Biochemist: The target is the NHR domain of human Neuralized-like protein 4: TLEFLENHGKNILLSNGNRTATRVASYNQGIVVINQPLVPQLLVQVRIDFLNRQWTSSLVLGVITCAPERLNFPASACALKRAAWLLRGRGVFHNGLKICEKFGPNLDTCPEGTILGLRLDSSGGLHLHVNGVDQGVAVPDVPQPCHALVDLYGQCEQVTIVNP

The starting binder is a nanobody, numbered sequentially along its chain: QLQLVETGGGLVKPGGSLRLSCVVSGFTGRIYASAWVRQAPGKELEWVSSIKDDDGSTYYEDSVKGRFTISTDNAKNTLYLQMSSLKPEDTAVYYCARLIEESDGRLRLHWGQGTQVTVSS

Backbone model:
């Protein structure tokens, strides 16, 4: 069963069998990681449950390729300088560097109820899904094993893992 | 209708103890998790401690480990924070936050109005 790992950002409260993550303080320290590595054809899906629209930026979504169980997370995912591929706003970032200016929808404008998905294709390409619709390959060749990551940043105060 | 009310704050000397309480009333759903969060003057909210309703697991911010204990009563309608060895830097308004299933099935975080803790000689 997909769950968020107990190793997470310090402002996160896990609940619902570790399938729901809620940020209870500040705007950061909200990184969570899915417990199972992505495998070809596994679609990891999270629903945005609660947003605080007083912030301008929202969640970051992506993958890390290092072992997550003992990793010391920084205050935000965008400070990860190794082993990270991230979707933020409309951009794609690798190890803190923007590698694509515009991919898919703007994550900063996704409303509550949006279901965001990540999967690898058979070639190692990382796909974003939005409400069930494949947005294409964000990153063409992600090293494996990798784990899905969500940073409950800014606006985003709660997400839930919603599929099998 | 659902209300969280904190009590137990006050003025205490360094090294002293306080017990905070947070009572939920009017709720109709299950409580999934609870936390204490504090705000010192001029600072942002800071997570202090949490407890998961599922298995009773407790978690503490490093600066309070060994000094603070979070717990609930048998019915889980009251959340406690036992604070000991209090320091001036613990001075803050303490809020309880409880994650409660609403009638529509969604989990929402509810907050109390806060109770002041002042640690001063």
């Amino acid at each position: 069963t997909l769950e968020f790992l107990e190793n997470h950002g310090k402002n996160i409260l896990l609940s619902n069998g570790n399938r729901t993550a809620t940020r209870v303080a500040s705007y950061n320290q909200g990184i969570v990681v899915i417990n199972q590595p992505l495998v070809p054809q596994l679609l990891v899906q999270v629903r945005i449950d609660f947003l605080n629209r007083q912030w301008t930026s929202s969640l970051v979504l992506g993958v890390i390729t290092c072992a997550p169980e003992r990793l010391n997370f920084p205050a935000s995912a965008c400070a990860l300088k190794r082993a990270a591929w991230l979707l933020r706003g409309r951009g794609v970032f690798h190890n803190g560097l923007k590698i694509c200016e515009k991919f898919g929808p703007n994550l900063d404008t996704c409303p509550e109820g949006t279901i965001l998905g990540l999967r690898l294709d058979s070639s190692g390409g990382l796909h974003l899904h939005v409400n069930g619709v494949d947005q294409g390959v964000a990153v063409p060749d992600v090293p494996q094993p990798c784990h899905a990551l969500v940073d409950l940043y800014g606006q985003c105060e709660q997400v839930t893992i919603v599929n099998p | 209708q659902l209300q969280l009310v904190e009590t137990g704050g006050g003025l205490v000397k360094p090294g002293g103890s306080l017990r905070l309480s947070c009572v939920v009333s009017g709720f109709t759903g299950r409580i999934y998790a609870s936390a204490w969060v504090r705000q010192a003057p001029g600072k942002e909210l800071e997570w202090v401690s949490s407890i998961k309703d599922d298995d009773g697991s407790t978690y503490y911010e490093d600066s309070v480990k060994g000094r603070f204990t979070i717990s609930t009563d048998n019915a889980k309608n009251t959340l406690y924070l036992q604070m000991s060895s209090l320091k001036p830097e613990d001075t803050a308004v303490y809020y309880c936050a409880r994650l409660i299933e609403e009638s529509d099935g969604r989990l929402r975080l509810h907050w109390g109005q806060g109770t002041q803790v002042t640690v001063s000689s």

What is the site like?

Structural biologist: It spans strands carrying the target's L13, T20, T22, F50 and Q158, and loops carrying E6, K10, N16, V24 and E112. All the structures and outcomes here are computed, and none is measured.

Biochemist: What does the binder change K52G do?

Structural biologist: K52 is in CDR2, with unknown partners because the starting design has no reliable placement on the target. Predicted affinity decreases. The glycine mutant is equally hard to place, so contacts cannot explain the loss.

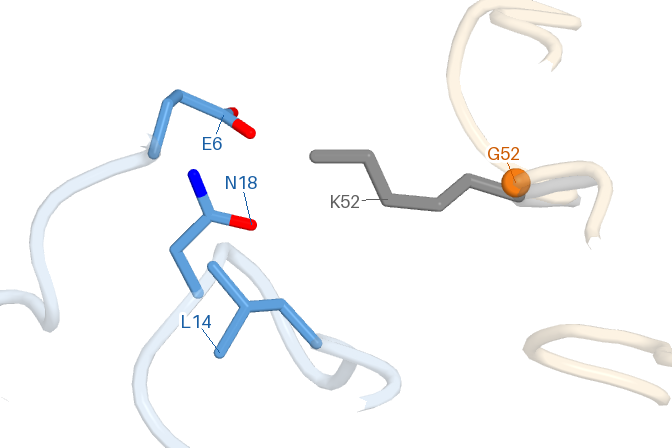
K52G beside target E6, L14 and N18, with the old side chain gray, the new residue orange and the target's residues blue. Each close-up shows one of several predicted models, with close polar atoms joined by dashes; the text follows the consensus of the predictions, so the two can differ.

Biochemist: And L107P, in CDR3?

Structural biologist: The leucine's contacts are also uncertain. The mutant scores below the start, our incumbent, and its position stays unresolved. Proline restricts the backbone, which might not suit this loop.

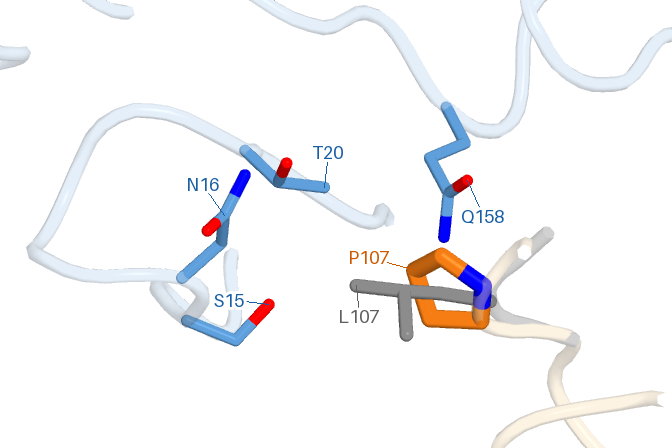
L107P with target S15, N16, T20 and Q158.

Biochemist: What about the pair K52R/L107P?

Structural biologist: That combines the proline with a different positive side chain at 52. It ranks worse than the incumbent. There is no dependable interface to inspect, and arginine's own effect is unclear.

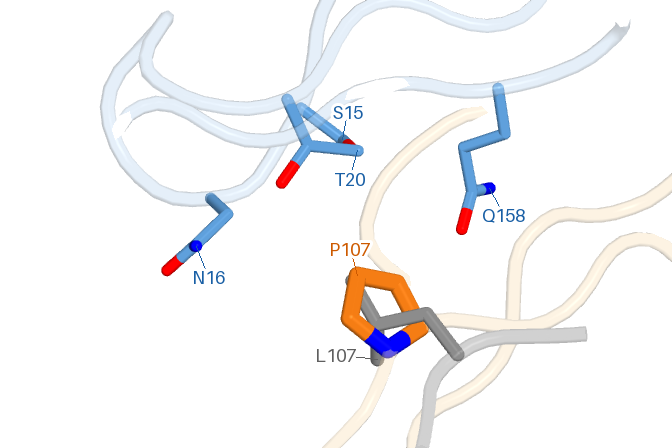
L107P from K52R/L107P, near target S15, N16, T20 and Q158.

Biochemist: Suppose the change is K52N.

Structural biologist: The long, charged lysine becomes a short, neutral amide. Predicted affinity decreases, and the binder's placement remains uncertain.

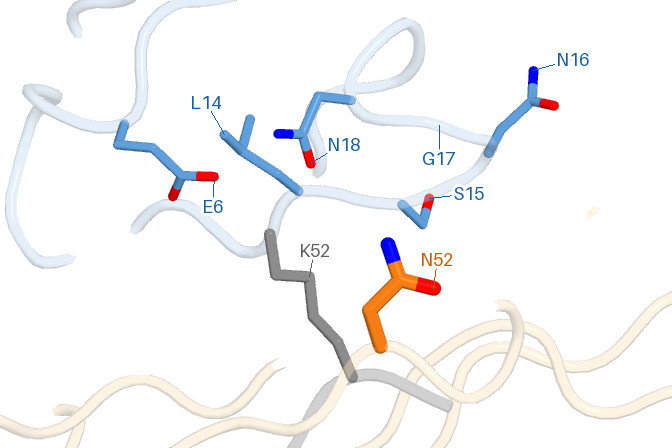
K52N among target E6, L14, S15, N16 and N18.

Biochemist: How does D54Y fare?

Structural biologist: It replaces a CDR2 aspartate, whose partners are unknown, with an aromatic ring. It scores below the incumbent, with no trustworthy contacts to say why.

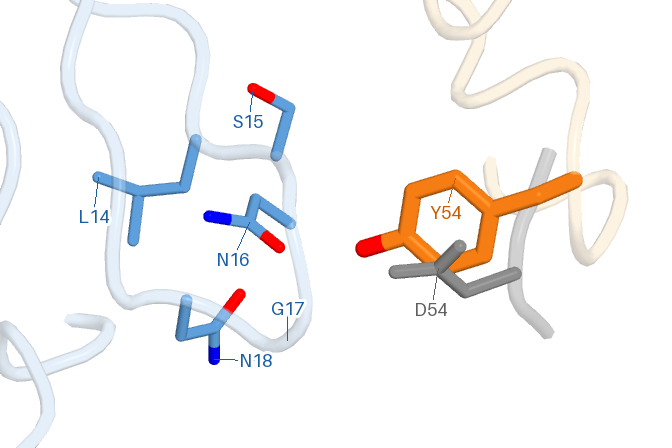
D54Y alongside target L14 through N18.

Biochemist: And a ring at 52, with K52F?

Structural biologist: That trades lysine's charge for hydrophobic bulk. The mutant ranks worse, and its orientation on the target is unsettled.

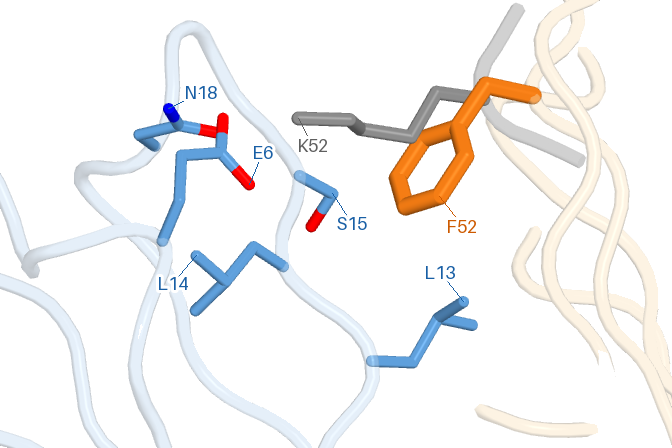
K52F with target E6, L13, L14, S15 and N18.

Biochemist: What about K52Y?

Structural biologist: Here the ring replacing lysine has a hydroxyl that can hydrogen-bond. Predicted affinity decreases, again without a clear placement. Small, polar and aromatic replacements all lose, suggesting that lysine's charge or reach matters.

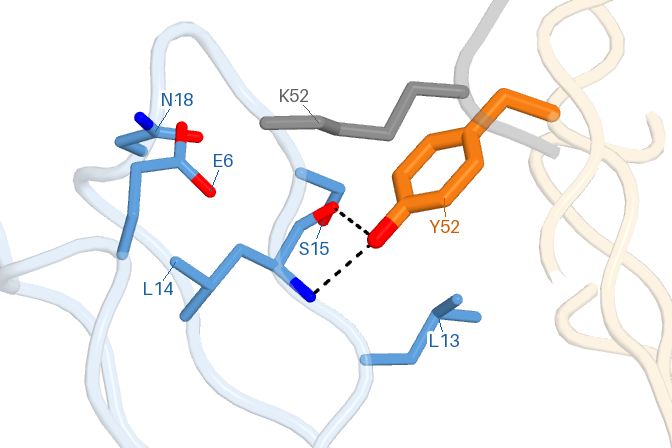
K52Y near target E6, L13, L14, S15 and N18.

Biochemist: What happens with D54N?

Structural biologist: It keeps the CDR2 aspartate's shape and removes its charge. The mutant scores below the incumbent. Both changes at 54 lose the acid, but the geometry is too uncertain to blame that.

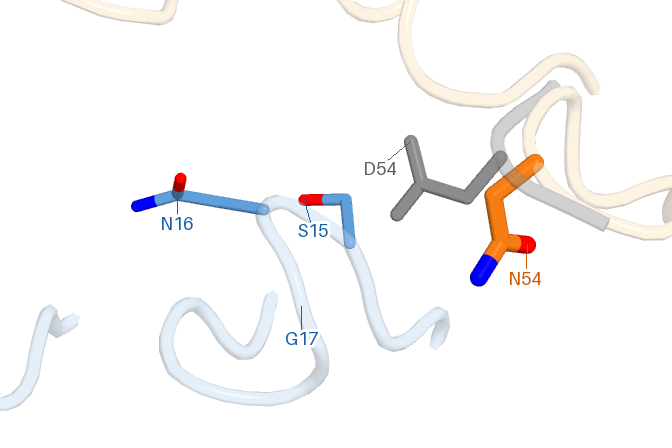
D54N beside target S15, N16 and G17.

Biochemist: And L107T?

Structural biologist: The CDR3 leucine becomes smaller and more polar. This ranks worse, so the start remains the incumbent. Lost hydrophobic surface could be responsible, though no reliable complex supports the idea.

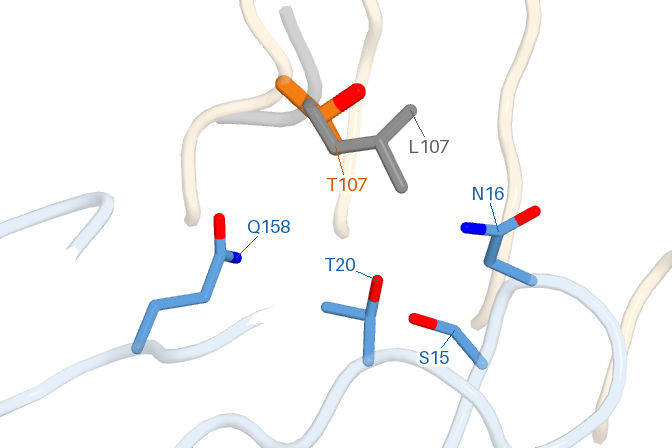
L107T with target S15, N16, T20 and Q158.

Biochemist: What does A33G do?

Structural biologist: It removes a methyl group from CDR1, where the alanine has no assignable contacts. Predicted affinity increases greatly, making this mutant the incumbent. The binder now has a credible placement, with G33 grazing target L13. So slight a contact explains little; glycine may let the loop settle differently.

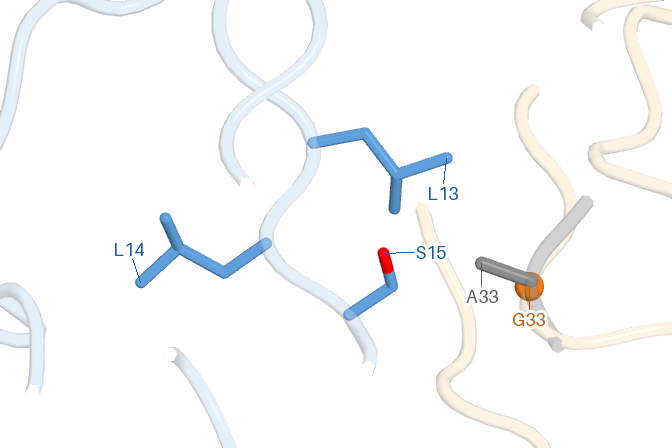
A33G beside target L13, L14 and S15.

Biochemist: With G33 carried forward, how does Y32Q/Y59Q compare?

Structural biologist: Y32 in CDR1 brushes target S15 and N16, while Y59 in CDR2 hydrogen-bonds to target E6. The mutant scores far above the incumbent and replaces it. Q32 keeps the same light contacts, and Q59 only skims target E6 and H8. Those contacts don't account for the gain, and this pair alone cannot tell us which change does.

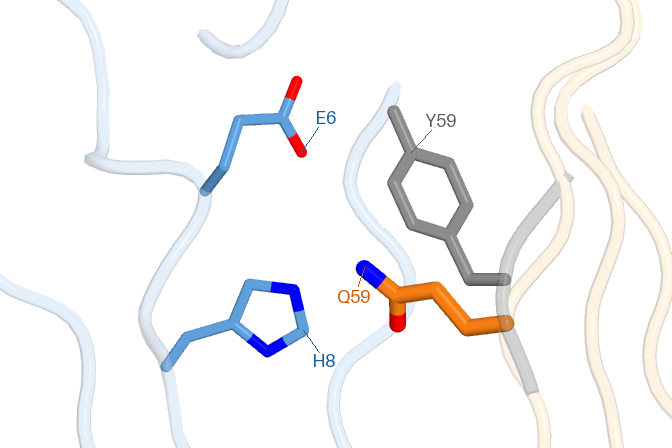
Y59Q from Y32Q/Y59Q, with target E6 and H8.

Biochemist: What if Q59Y puts one tyrosine back?

Structural biologist: Q59 lies at the fringe of target E6 and H8. The reversal ranks slightly worse, so glutamine stays. The tyrosine only grazes E6, and the binder's W47 and E61 lose their contacts with target K10, perhaps explaining the dip. Since the cost is small, Y32Q probably supplies most of the pair's gain.

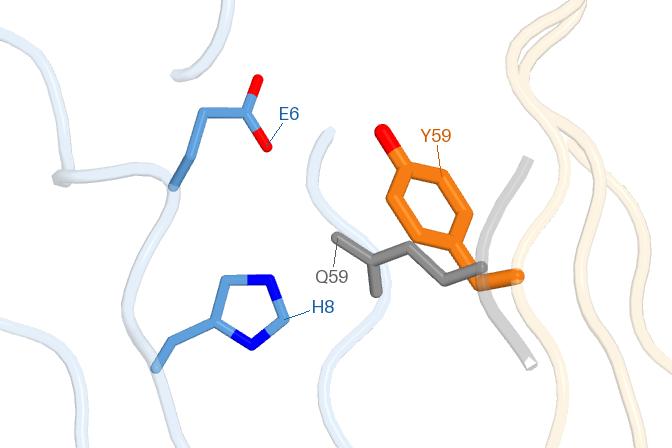
Q59Y near target E6 and H8.

Biochemist: How about S50M?

Structural biologist: S50 in CDR2 just reaches target L13. Predicted affinity decreases sharply. Methionine rests against target N11, I12, L13 and V24, and the binder's Q32 and W47 gain hydrogen bonds. However, binder E61 loses its salt bridge to target K10, while binder L99 and R106 come off target L13 and F50, respectively. The extra bulk may shift the nanobody, exchanging valuable contacts for less useful ones.

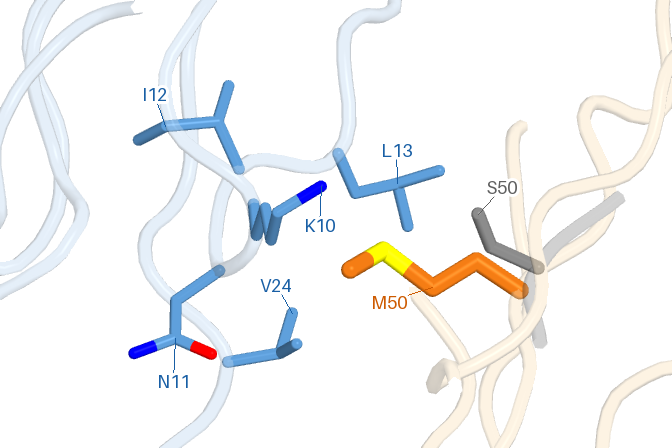
S50M among target K10, N11, I12, L13 and V24.

Biochemist: And S34M, in CDR1?

Structural biologist: This serine also makes marginal contact with target L13. The mutant scores far below the incumbent. Methionine still only brushes L13, binder L99 loses its packing there, and binder R106 and R108 both leave target F50. Binder Q32 gains a hydrogen bond to the target's N16 backbone, but binder D55 nears the likewise negative target E6. The lost packing seems the likeliest cause.

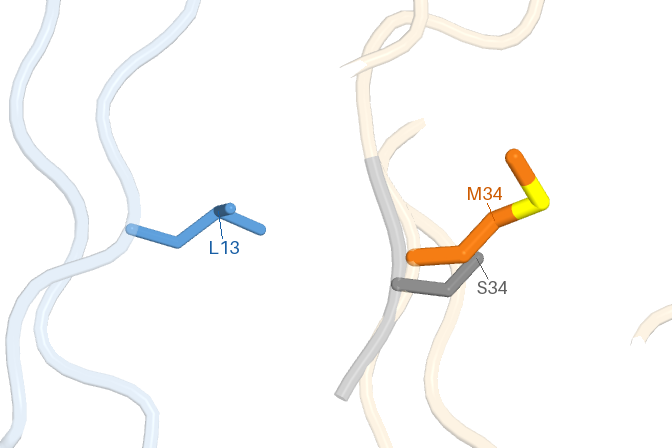
S34M beside target L13.

Biochemist: What comes of K52G/L109I?

Structural biologist: In the incumbent, K52 forms a salt bridge with target E6, lies against L14 and hydrogen-bonds to N18. The binder's L109, in CDR3, rests on target V24. The mutant ranks far worse and can no longer be placed reliably. Stripping away lysine's interactions is a plausible cause, consistent with K52G earlier, but isoleucine's share is not isolated.

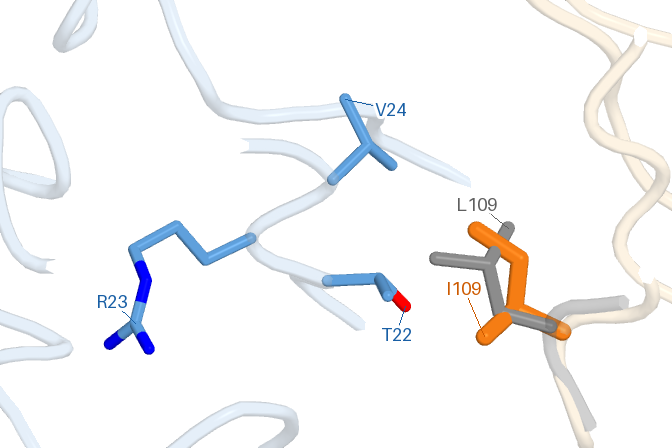
L109I from K52G/L109I, with target T22, R23 and V24.

Biochemist: What about G33V?

Structural biologist: G33 has only that glancing contact with target L13. Predicted affinity is about unchanged, and the incumbent stays. Binder V33 and A35 now nestle against L13, and Q32 engages target S15 and the N16 backbone. Meanwhile, binder L99 leaves L13, and W47 and E61 let go of target K10. The gains and losses may cancel. With valine tolerated in this background, small size alone is a poor explanation for glycine's advantage over alanine.

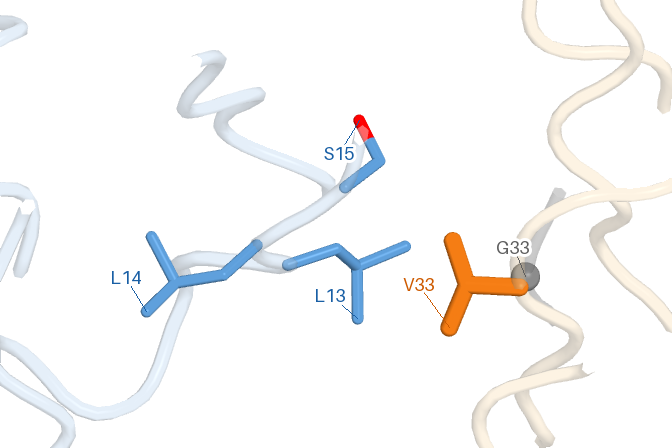
G33V near target L13, L14 and S15.

Biochemist: And L107I?

Structural biologist: L107 in CDR3 sits against target T20, and its backbone hydrogen-bonds to target Q158. Predicted affinity increases, and the mutant becomes the incumbent. Isoleucine keeps both interactions and also meets target N16. Binder Q32 gains a hydrogen bond to that residue's backbone and L99 adds packing against target T22, although binder D55 approaches target E6. Branching nearer the backbone may improve the fit. Threonine branches there too yet loses in the starting background, so hydrophobic bulk may also matter.

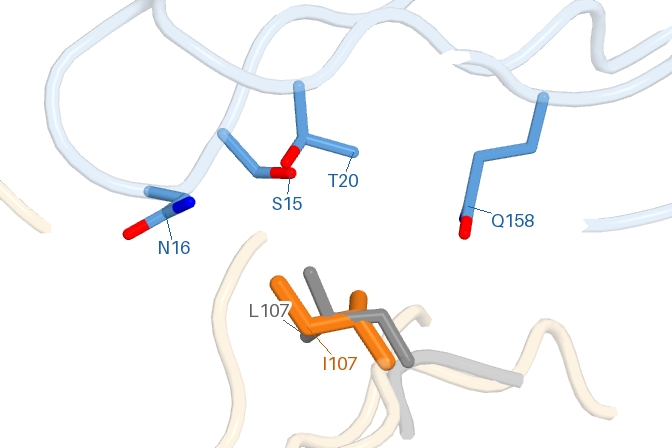
L107I with target S15, N16, T20 and Q158.

Biochemist: Which design ranks best overall?

Structural biologist: The one carrying Y32Q/A33G/Y59Q/L107I, which scores far above the start and has a confidently predicted interface: QLQLVETGGGLVKPGGSLRLSCVVSGFTGRIQGSAWVRQAPGKELEWVSSIKDDDGSTQYEDSVKGRFTISTDNAKNTLYLQMSSLKPEDTAVYYCARLIEESDGRIRLHWGQGTQVTVSS

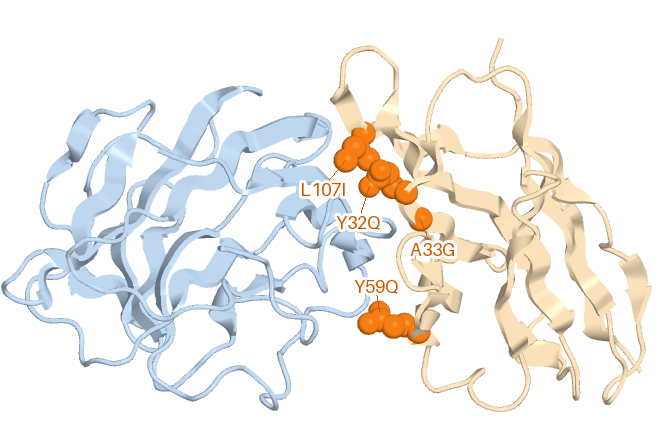
The whole final complex, with the target pale blue, the binder pale orange and the side chains that differ from the start as orange spheres.

Biochemist: So what does this target want from a binder?

Structural biologist: The predictions favor hydrophobic packing from CDR3 and the adjoining framework: L99 on target L13 and T22, I107 on target N16 and T20, and L109 and W111 on target V24. The binder's long R106 and R108 side chains cover target F50, with R106 also pairing with target E112 and hydrogen-bonding to the D49 backbone.

Around that, they favor lysine at binder position 52, reaching target E6 and N18, while framework W47 and E61 hold target K10. Of these binder positions, only 52 and 107 are varied singly, so the other roles rest on modelled contacts. In CDR1, glutamine is preferred to tyrosine at 32 and glycine to alanine at 33, where valine does about as well as glycine. In CDR2, glutamine has a slight edge at 59.

The predictions argue against methionine in place of the small serines at 34 and 50, neutral replacements for K52 or D54, and proline or threonine at 107. Added contacts appear to help most when the existing hold on target K10, L13 and F50 survives.